The target was GACE_1992, an archaeal protein of the UPF0147 family, or possibly one domain of it. The site was a mostly helical surface bordered by loops, and the binder was an antibody Fv. All structures and outcomes described here were predicted by computation, and none was measured in an experiment.

Target sequence: MNEVLETLDRIIHDDSVPRNVRKTAGEIKEDLLAGGDISLKAASAISILEDLSADPNLPMHVRTMIWNLVSNLERLTVQ

Starting design: VH: QITLKESGPTLVKPTQTLTLTCTFSGFSLNTGRVIASWIRQPPGKALEWLALIIRNGKTFNNPSLKSRLTVTKDTSKNQVVLTMTNMDPVDTATYYCARIYGIPAFDYWGQGTLVTVSS VL: DIQMTQSPSSLSTSVGDRVTITCRASQGISYYLAWYQQKPGKAPKLLIYEASTLQSGVASRFSGSGSGTDFTFTISSLQPEDVATYFCQQGYGSPLTFGQGTKLEIK

In silico complex, binder last:
Amino acid sequence: MNEVLETLDRIIHDDSVPRNVRKTAGEIKEDLLAGGDISLKAASAISILEDLSADPNLPMHVRTMIWNLVSNLERLTVQ
Amino acid sequence: QITLKESGPTLVKPTQTLTLTCTFSGFSLNTGRVIASWIRQPPGKALEWLALIIRNGKTFNNPSLKSRLTVTKDTSKNQVVLTMTNMDPVDTATYYCARIYGIPAFDYWGQGTLVTVSS
Amino acid sequence: DIQMTQSPSSLSTSVGDRVTITCRASQGISYYLAWYQQKPGKAPKLLIYEASTLQSGVASRFSGSGSGTDFTFTISSLQPEDVATYFCQQGYGSPLTFGQGTKLEIK
Repeated sequence: MNEVLETLDRIIHDDSVPRNVRKTAGEIKEDLLAGGDISLKAASAISILEDLSADPNLPMHVRTMIWNLVSNLERLTVQ
Repeated sequence: QITLKESGPTLVKPTQTLTLTCTFSGFSLNTGRVIASWIRQPPGKALEWLALIIRNGKTFNNPSLKSRLTVTKDTSKNQVVLTMTNMDPVDTATYYCARIYGIPAFDYWGQGTLVTVSS
Repeated sequence: DIQMTQSPSSLSTSVGDRVTITCRASQGISYYLAWYQQKPGKAPKLLIYEASTLQSGVASRFSGSGSGTDFTFTISSLQPEDVATYFCQQGYGSPLTFGQGTKLEIK
């Protein structure tokens, strides 16, 4: 959880990241902090992030941030 | 210990299709942080990024070569395969596989394999 | 495509000297710049990523700085084993692109 929140914060506060990506990261962070079924929320976040990373116009450093975040989220979907 | 090793033919005739395999040891291609990539270097020239493949199998190709490149992976063998069609002598280069892991840079490289395209 | 231009193309200097290599991007790339060392017949080795972060296991005489379009790579005191070609690489845009390299030799 802490690793996921740290990665989300890095994205949210990085001006080199497109505004729509920063907004999406903020929404995911709020959803995860709201409690509830973390495993289901992590799975939903992974789906959103994988779609976002598929944009051919996305900067490569943003893709790598997203792929790193997906890896950290996957640990939350197990159990 | 993390290693990457390229394998495949070293001599290809013009118009033929090149197939290269990269075998990964010491880590799994089945994680979201691990991205496999192909890069080439013509003799005496700059490195050129070719393509990458992510965990779910989606690929991103250099637009300059887009229709010529196919990258696939076999997670059970921990392997990534580059296929490049319609080879030409200008494609003579050392071909490397490399890893992206959490940063947009290549932290581990294979030894490379020289592929010569000659008639 | 983001073009990376290195300067100088080659450099010959003495053991113990300070070495400076520059890399310029054709557009802003923030700090997403990596430096590699490549010895003849070998694969590149990552030295520095994110402009200034030293890769684990890399000697402290190597350093990097810069952001935006202008980047600098420095060897504080050249050692004999540092004879190699050095490349920059931008990680901001797609396709990923490399500088043409700087060949470093000892006088």

Binder residues carry the prefix H: or L: for the heavy or light chain, and target residues carry none. Numbering is sequential along each chain and follows no antibody scheme.

In the starting design, M60 lay against H:W49, H:L52 and L:L96, while W67 met CDR-H1 and CDR-H2. CDR-L3 ran beside M60 and H61, and H:R55 formed salt bridges with E50 and E74. Each variant was made from, and compared with, the best design so far.

## Variant 1: H:P104S

The model suggested that H:P104S hindered recognition of the target. The CDR-H3 proline had rested against H61 and T64, whereas the serine variant could not be placed with confidence. Serine is more polar and leaves the backbone freer, so both packing and loop shape may have suffered. The starting design was retained.

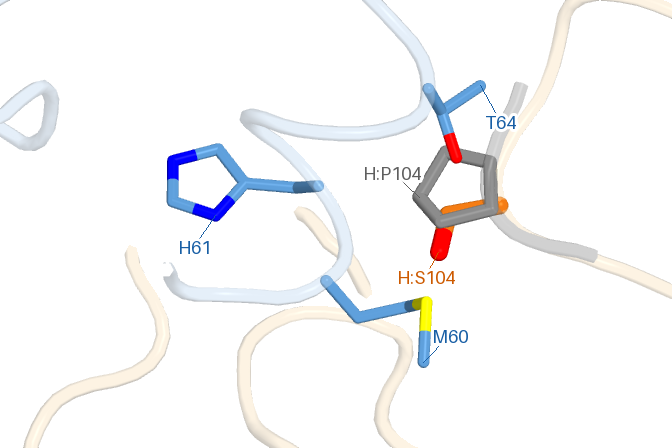
H:P104S beside M60, H61 and T64, with the old side chain in gray, the new one in orange and target residues in blue. Throughout, dashed lines are the polar contacts of just the one model drawn; some don't hold up in repeat predictions, and the text doesn't count them.

## Variant 2: H:G32A and H:K58N

Once H:G32A and H:K58N were made, the binder was predicted to grip the target more tightly than the starting design did. In CDR-H1, glycine had only grazed W67 and E74, while alanine packed against V70. In CDR-H2, asparagine gave up the lysine's contact with A54 and found no stable replacement. Elsewhere, H:R33 gained a hydrogen bond to N72 and H:L52 lost contact with W67. A methyl group meeting a nonpolar valine offered a plausible explanation, but neither substitution was tested alone. Both were carried forward.

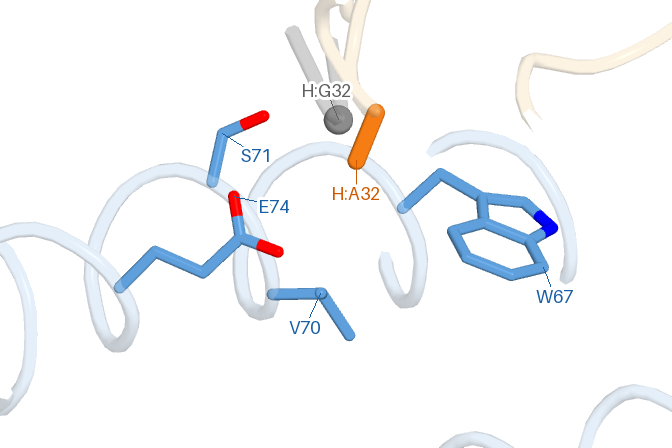
H:G32A with target residues W67, V70, S71 and E74.

## Variant 3: H:R33H and H:I103M

The form carrying H:R33H and H:I103M gripped the target less tightly in the prediction. The CDR-H1 arginine had hydrogen-bonded to N68 and N72 and lain along N68 and S71, while the CDR-H3 isoleucine had scarcely reached T64. No reliable pose emerged for the variant. Histidine may have been too short to span the asparagines, although the methionine could also have contributed. Neither was kept.

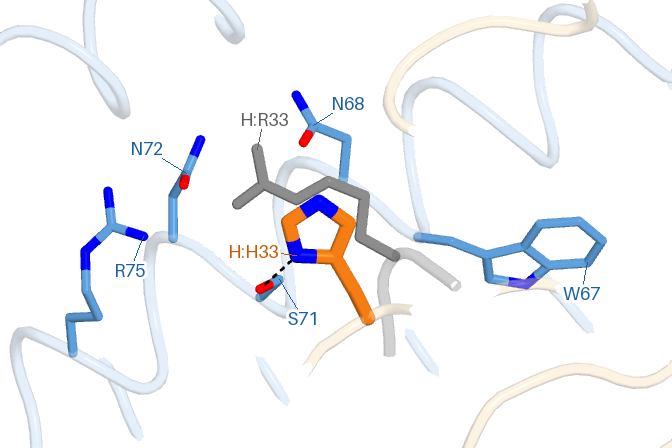
H:R33H with target residues W67, N68, S71, N72 and R75.

## Variant 4: L:G91K and L:Y92F

With L:G91K and L:Y92F, predicted binding fell far below that of the best design so far. These CDR-L3 positions had formed main-chain hydrogen bonds with H61 and M60, respectively, and the tyrosine had also packed against H61. The variant's placement was uncertain. Because phenylalanine preserves the ring, the long, charged lysine seemed the likelier cause, though this pair could not establish that. Both were discarded.

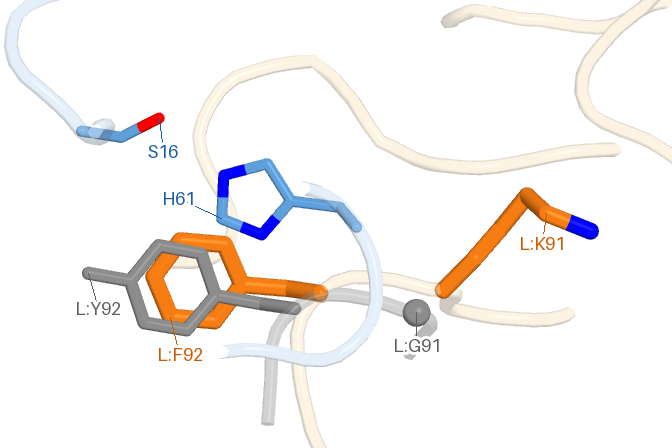
L:G91K and L:Y92F with target residues S16 and H61.

## Variant 5: L:G91D

L:G91D was predicted to be strongly unfavorable for binding and was not kept. The glycine backbone had paired with that of H61, and with aspartate no dependable complex was obtained. A change here was therefore enough for a large loss. Glycine needs little room and permits unusual backbone angles, and either property may have mattered.

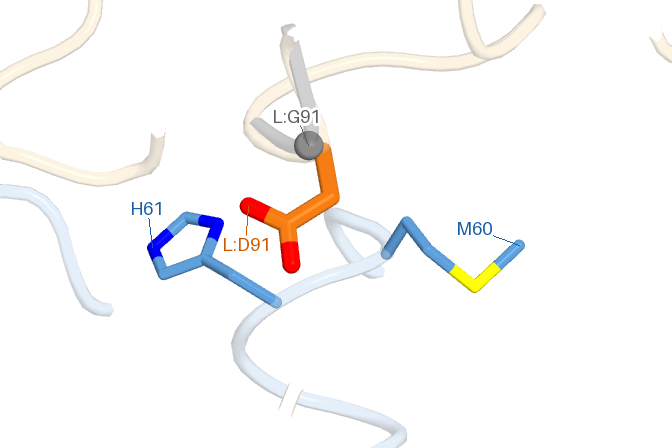
L:G91D with target residues M60 and H61.

## Variant 6: H:G102A and L:L96Y

The model suggested that H:G102A with L:L96Y greatly hindered recognition. The CDR-H3 glycine had brushed T64 and N68, and the CDR-L3 leucine had formed part of the nonpolar surface around M60. The new contacts could not be assigned reliably. Tyrosine may have crowded M60, or alanine may have disturbed CDR-H3. The pair was dropped.

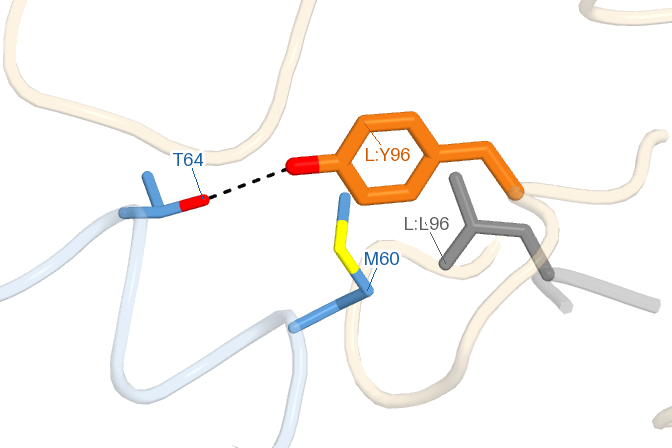
L:L96Y with target residues M60 and T64.

## Variant 7: H:R33S

Once H:R33S was made, the binder was expected to hold the target more loosely than the best design so far. Serine still touched N68 and hydrogen-bonded to S71, but the arginine's hydrogen bonds to N68 and N72 were gone. Removing a positive charge near R75 and restoring the contact between H:L52 and W67 did not compensate. As with histidine, shorter reach was a plausible cause, and arginine was retained.

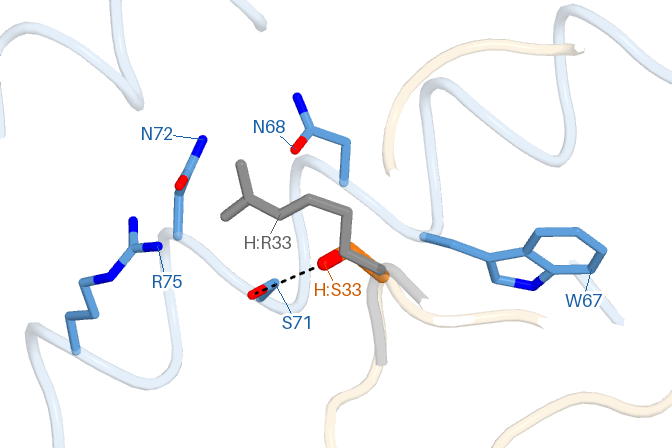
H:R33S with target residues W67, N68, S71, N72 and R75.

## Variant 8: H:I35A

The H:I35A form was predicted to grip the target more tightly and became the best design so far. In its parent, this CDR-H1 isoleucine had made only a glancing contact with T64. Alanine packed against W67, H:L52 regained that same tryptophan, and L:Y92 added a main-chain hydrogen bond with H61. Removing a branched side chain may have let the large indole ring settle more closely against the heavy chain.

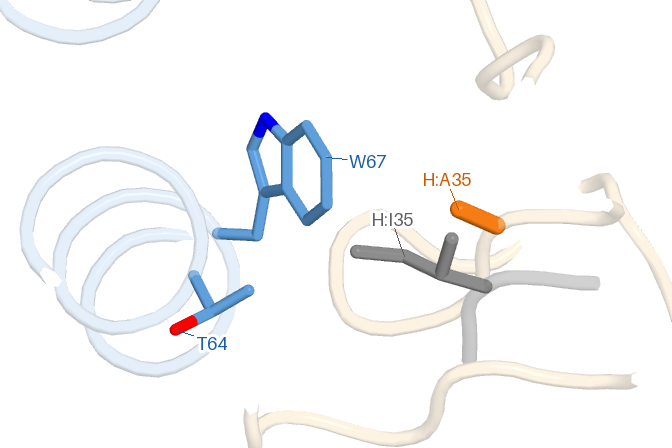
H:I35A with target residues T64 and W67.

## Variant 9: H:P104L and L:G91N

With H:P104L and L:G91N, computed binding dropped sharply. Both original residues had engaged H61, the glycine through its backbone and the proline through packing that extended to T64. The variant had no trustworthy pose. Added bulk near H61 or altered loop geometry could have been responsible, and neither substitution was carried forward.

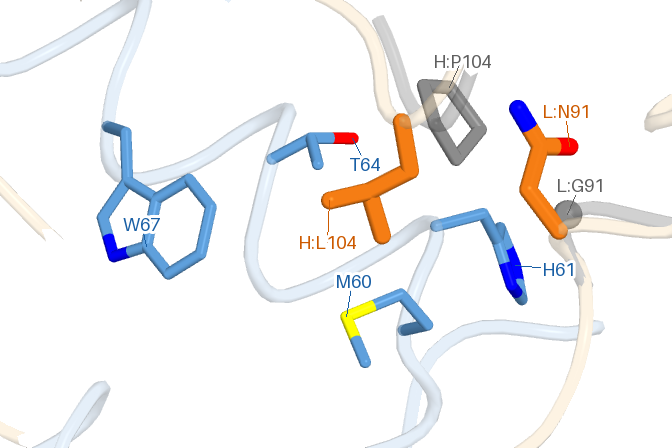
H:P104L and L:G91N, with the variant laid onto the earlier design's pose, beside target residues M60, H61, T64 and W67.

## Variant 10: L:G91L

L:G91L was highly unfavorable for modelled binding. The binder could not be positioned confidently, leaving the fate of the backbone bond to H61 unknown. Since nonpolar leucine fared badly on its own, as aspartate had, the difficulty probably lay in replacing glycine and not simply in adding charge. Glycine stayed.

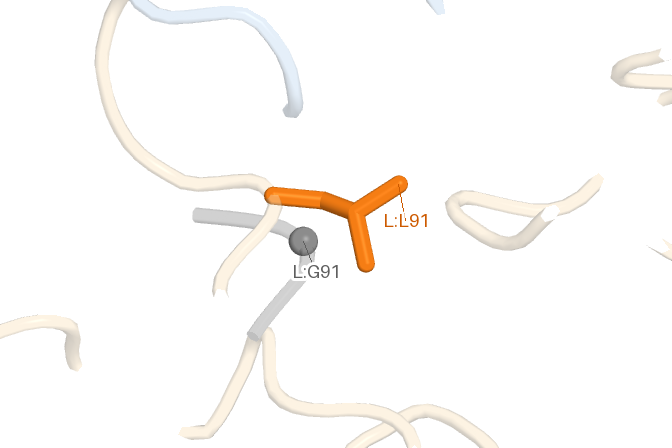
L:G91L, with no target residue near enough to be drawn.

## Variant 11: H:I100W and L:G91M

The model suggested that H:I100W with L:G91M severely hindered recognition. The CDR-H3 isoleucine had lightly touched T64 and W67, and the glycine had bonded to the H61 backbone. No convincing arrangement was found for the variant. Losing glycine may have sufficed, so the effect of the bulky tryptophan remained unresolved. Both were set aside.

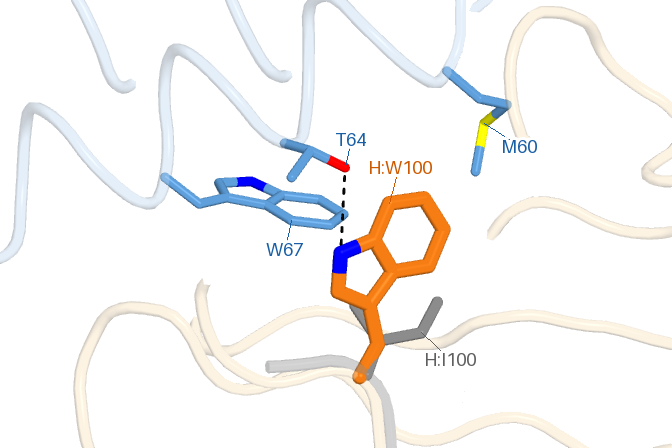
H:I100W with target residues M60, T64 and W67.

## Variant 12: L:Y92H

Once L:Y92H was made, the predicted grip was looser than that of the best design so far. Histidine kept the main-chain bond with M60, packed against P59 and H61, and hydrogen-bonded to H61. It lacked the tyrosine's contact with S16 and its main-chain pairing with H61. Elsewhere, H:A32 reached S71 and L:Y32 bonded to H61, while the H:R33 backbone lost its bond to S71. The larger tyrosine ring, which may have bridged S16 and H61 better, was retained.

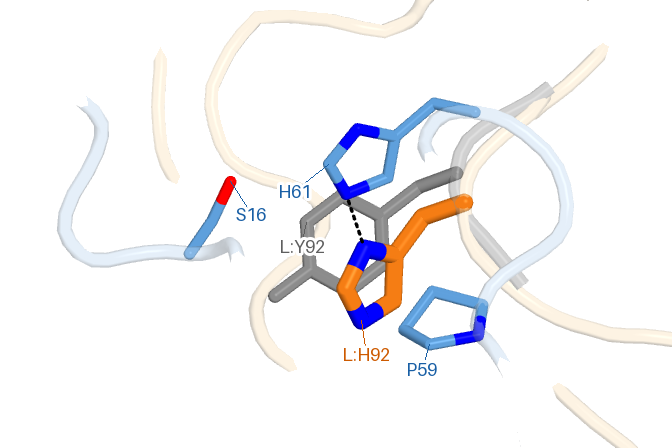
L:Y92H with target residues S16, P59 and H61.

## Variant 13: H:P104L and L:G93N

The form with H:P104L and L:G93N was computed to grip far less tightly. The proline had covered H61 and T64, while the CDR-L3 glycine had only skimmed M60. Their replacements could not be located with confidence. The result fitted the earlier losses on replacing this proline, although the asparagine may have shared responsibility. Neither was adopted.

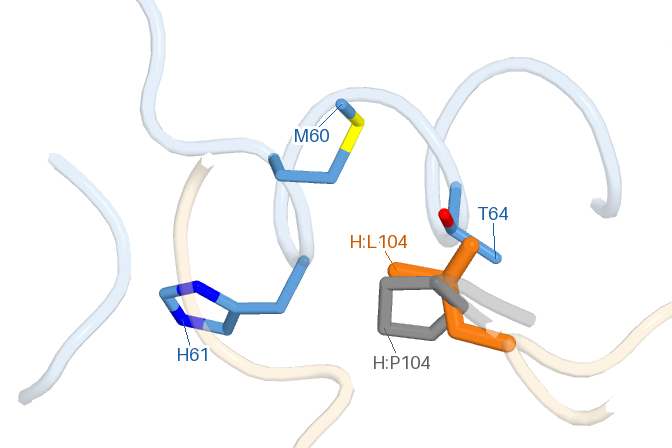
H:P104L with target residues M60, H61 and T64.

## Variant 14: H:A36V and H:I54T

With H:A36V and H:I54T, predicted binding rose far above that of the best design so far, and both were carried forward. The CDR-H1 position made no lasting target contact as either alanine or valine. In CDR-H2, threonine lay against W67 as isoleucine had. Nearby, H:A32 gained packing with S71 and H:F60 with A54, and H:R33 now bonded to S71 through its side chain instead of its backbone. Contacts at the substituted positions did not explain so large a gain. The loops may have shifted subtly, but neither substitution could be credited alone.

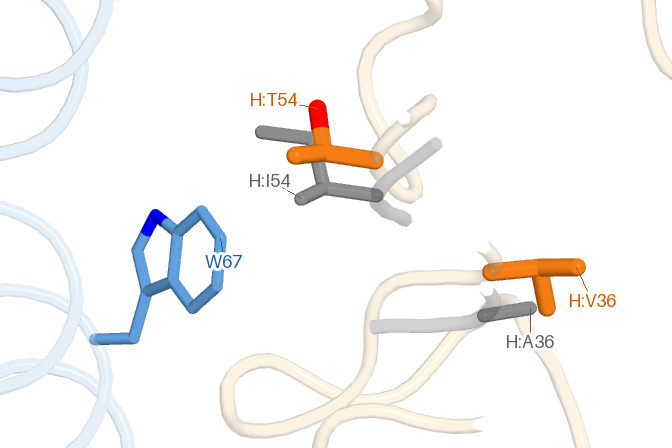
H:A36V and H:I54T with target residue W67.

## Variant 15: H:A32Y and L:Y92Q

H:A32Y with L:Y92Q was predicted to be very unfavorable for binding. The new CDR-H1 tyrosine kept the contacts with V70 and S71 and extended to E74, but H:R55 lost its salt bridge to that glutamate. Glutamine kept the backbone bond with M60 and packing against H61, yet lost the S16 contact and the backbone bonds to H61. H:P104 gained contact with M60. Displacement of the salt bridge, loss of the light-chain ring, or both may have caused the decline. The pair was rejected.

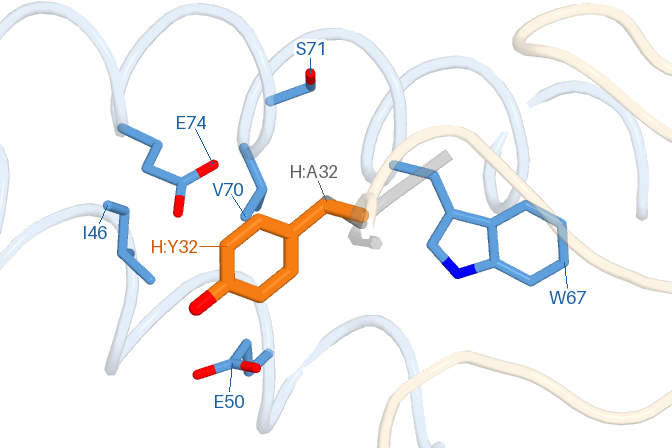
H:A32Y with target residues I46, E50, W67, V70, S71 and E74.

## Variant 16: H:A32T and L:G91L

The model suggested that H:A32T with L:G91L greatly hindered recognition. Threonine lost the alanine's packing against V70 and hardly reached S71, while leucine preserved the backbone bond with H61. L:Y32 gained a hydrogen bond to D14 and L:E50 a salt bridge with R10. However, H:W49 lost contact with M60, H:F60 with A54, and the H:G102 backbone its bond to N68. Replacing L:G91 may thus have disturbed the wider fit even with its own bond intact, though threonine's share was unknown. Neither was kept.

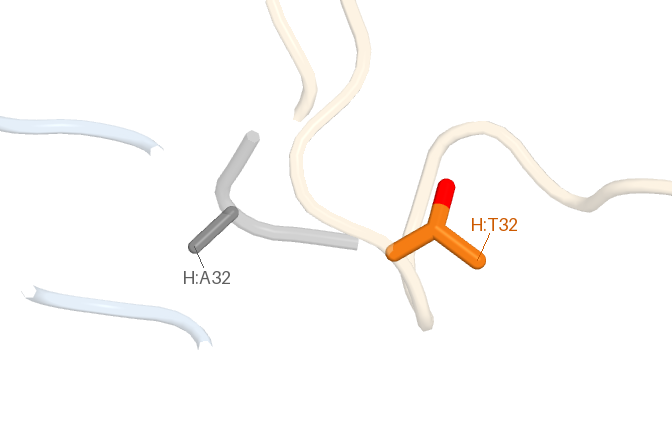
H:A32T, with the old binder laid onto the new pose and no target residue near enough to be drawn.

## The best design and the target's preferences

Variant 14 was the best design overall, with predicted binding far better than at the start. It carried H:G32A, H:I35A, H:A36V, H:I54T and H:K58N with an unchanged light chain, and its interface was modelled with confidence.

Final design: VH: QITLKESGPTLVKPTQTLTLTCTFSGFSLNTARVAVSWIRQPPGKALEWLALITRNGNTFNNPSLKSRLTVTKDTSKNQVVLTMTNMDPVDTATYYCARIYGIPAFDYWGQGTLVTVSS VL: DIQMTQSPSSLSTSVGDRVTITCRASQGISYYLAWYQQKPGKAPKLLIYEASTLQSGVASRFSGSGSGTDFTFTISSLQPEDVATYFCQQGYGSPLTFGQGTKLEIK

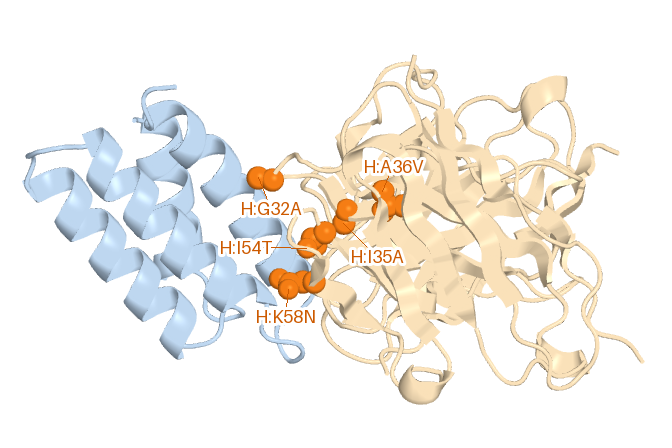
The final complex, with the target in pale blue, the binder in pale orange and side chains that differ from the start as orange spheres.

The predictions favored nonpolar surroundings for M60, supplied by H:W49, H:L52 and L:L96, and a close fit of W67 against H:A35, H:L52, H:T54 and H:I100. Small side chains served well on the helical face: H:A35 improved on isoleucine, and H:A32, introduced with H:N58, met V70 and S71. H:T54 and H:V36 were favored as a pair. The polar N68, S71 and N72 were best matched by the long, hydrogen-bonding H:R33, while H:R55, never varied, complemented the acidic E50 and E74.

Around H61, the predictions favored the rigid H:P104, the aromatic L:Y92 and, most consistently, L:G91, with the CDR-L3 backbone paired to the target's. They disfavored every tested replacement of these residues, as well as shorter side chains in place of H:R33. Larger residues in place of H:A32, H:I100, H:G102, L:G93 or L:L96 appeared only in losing pairs, so the case for avoiding them was less certain.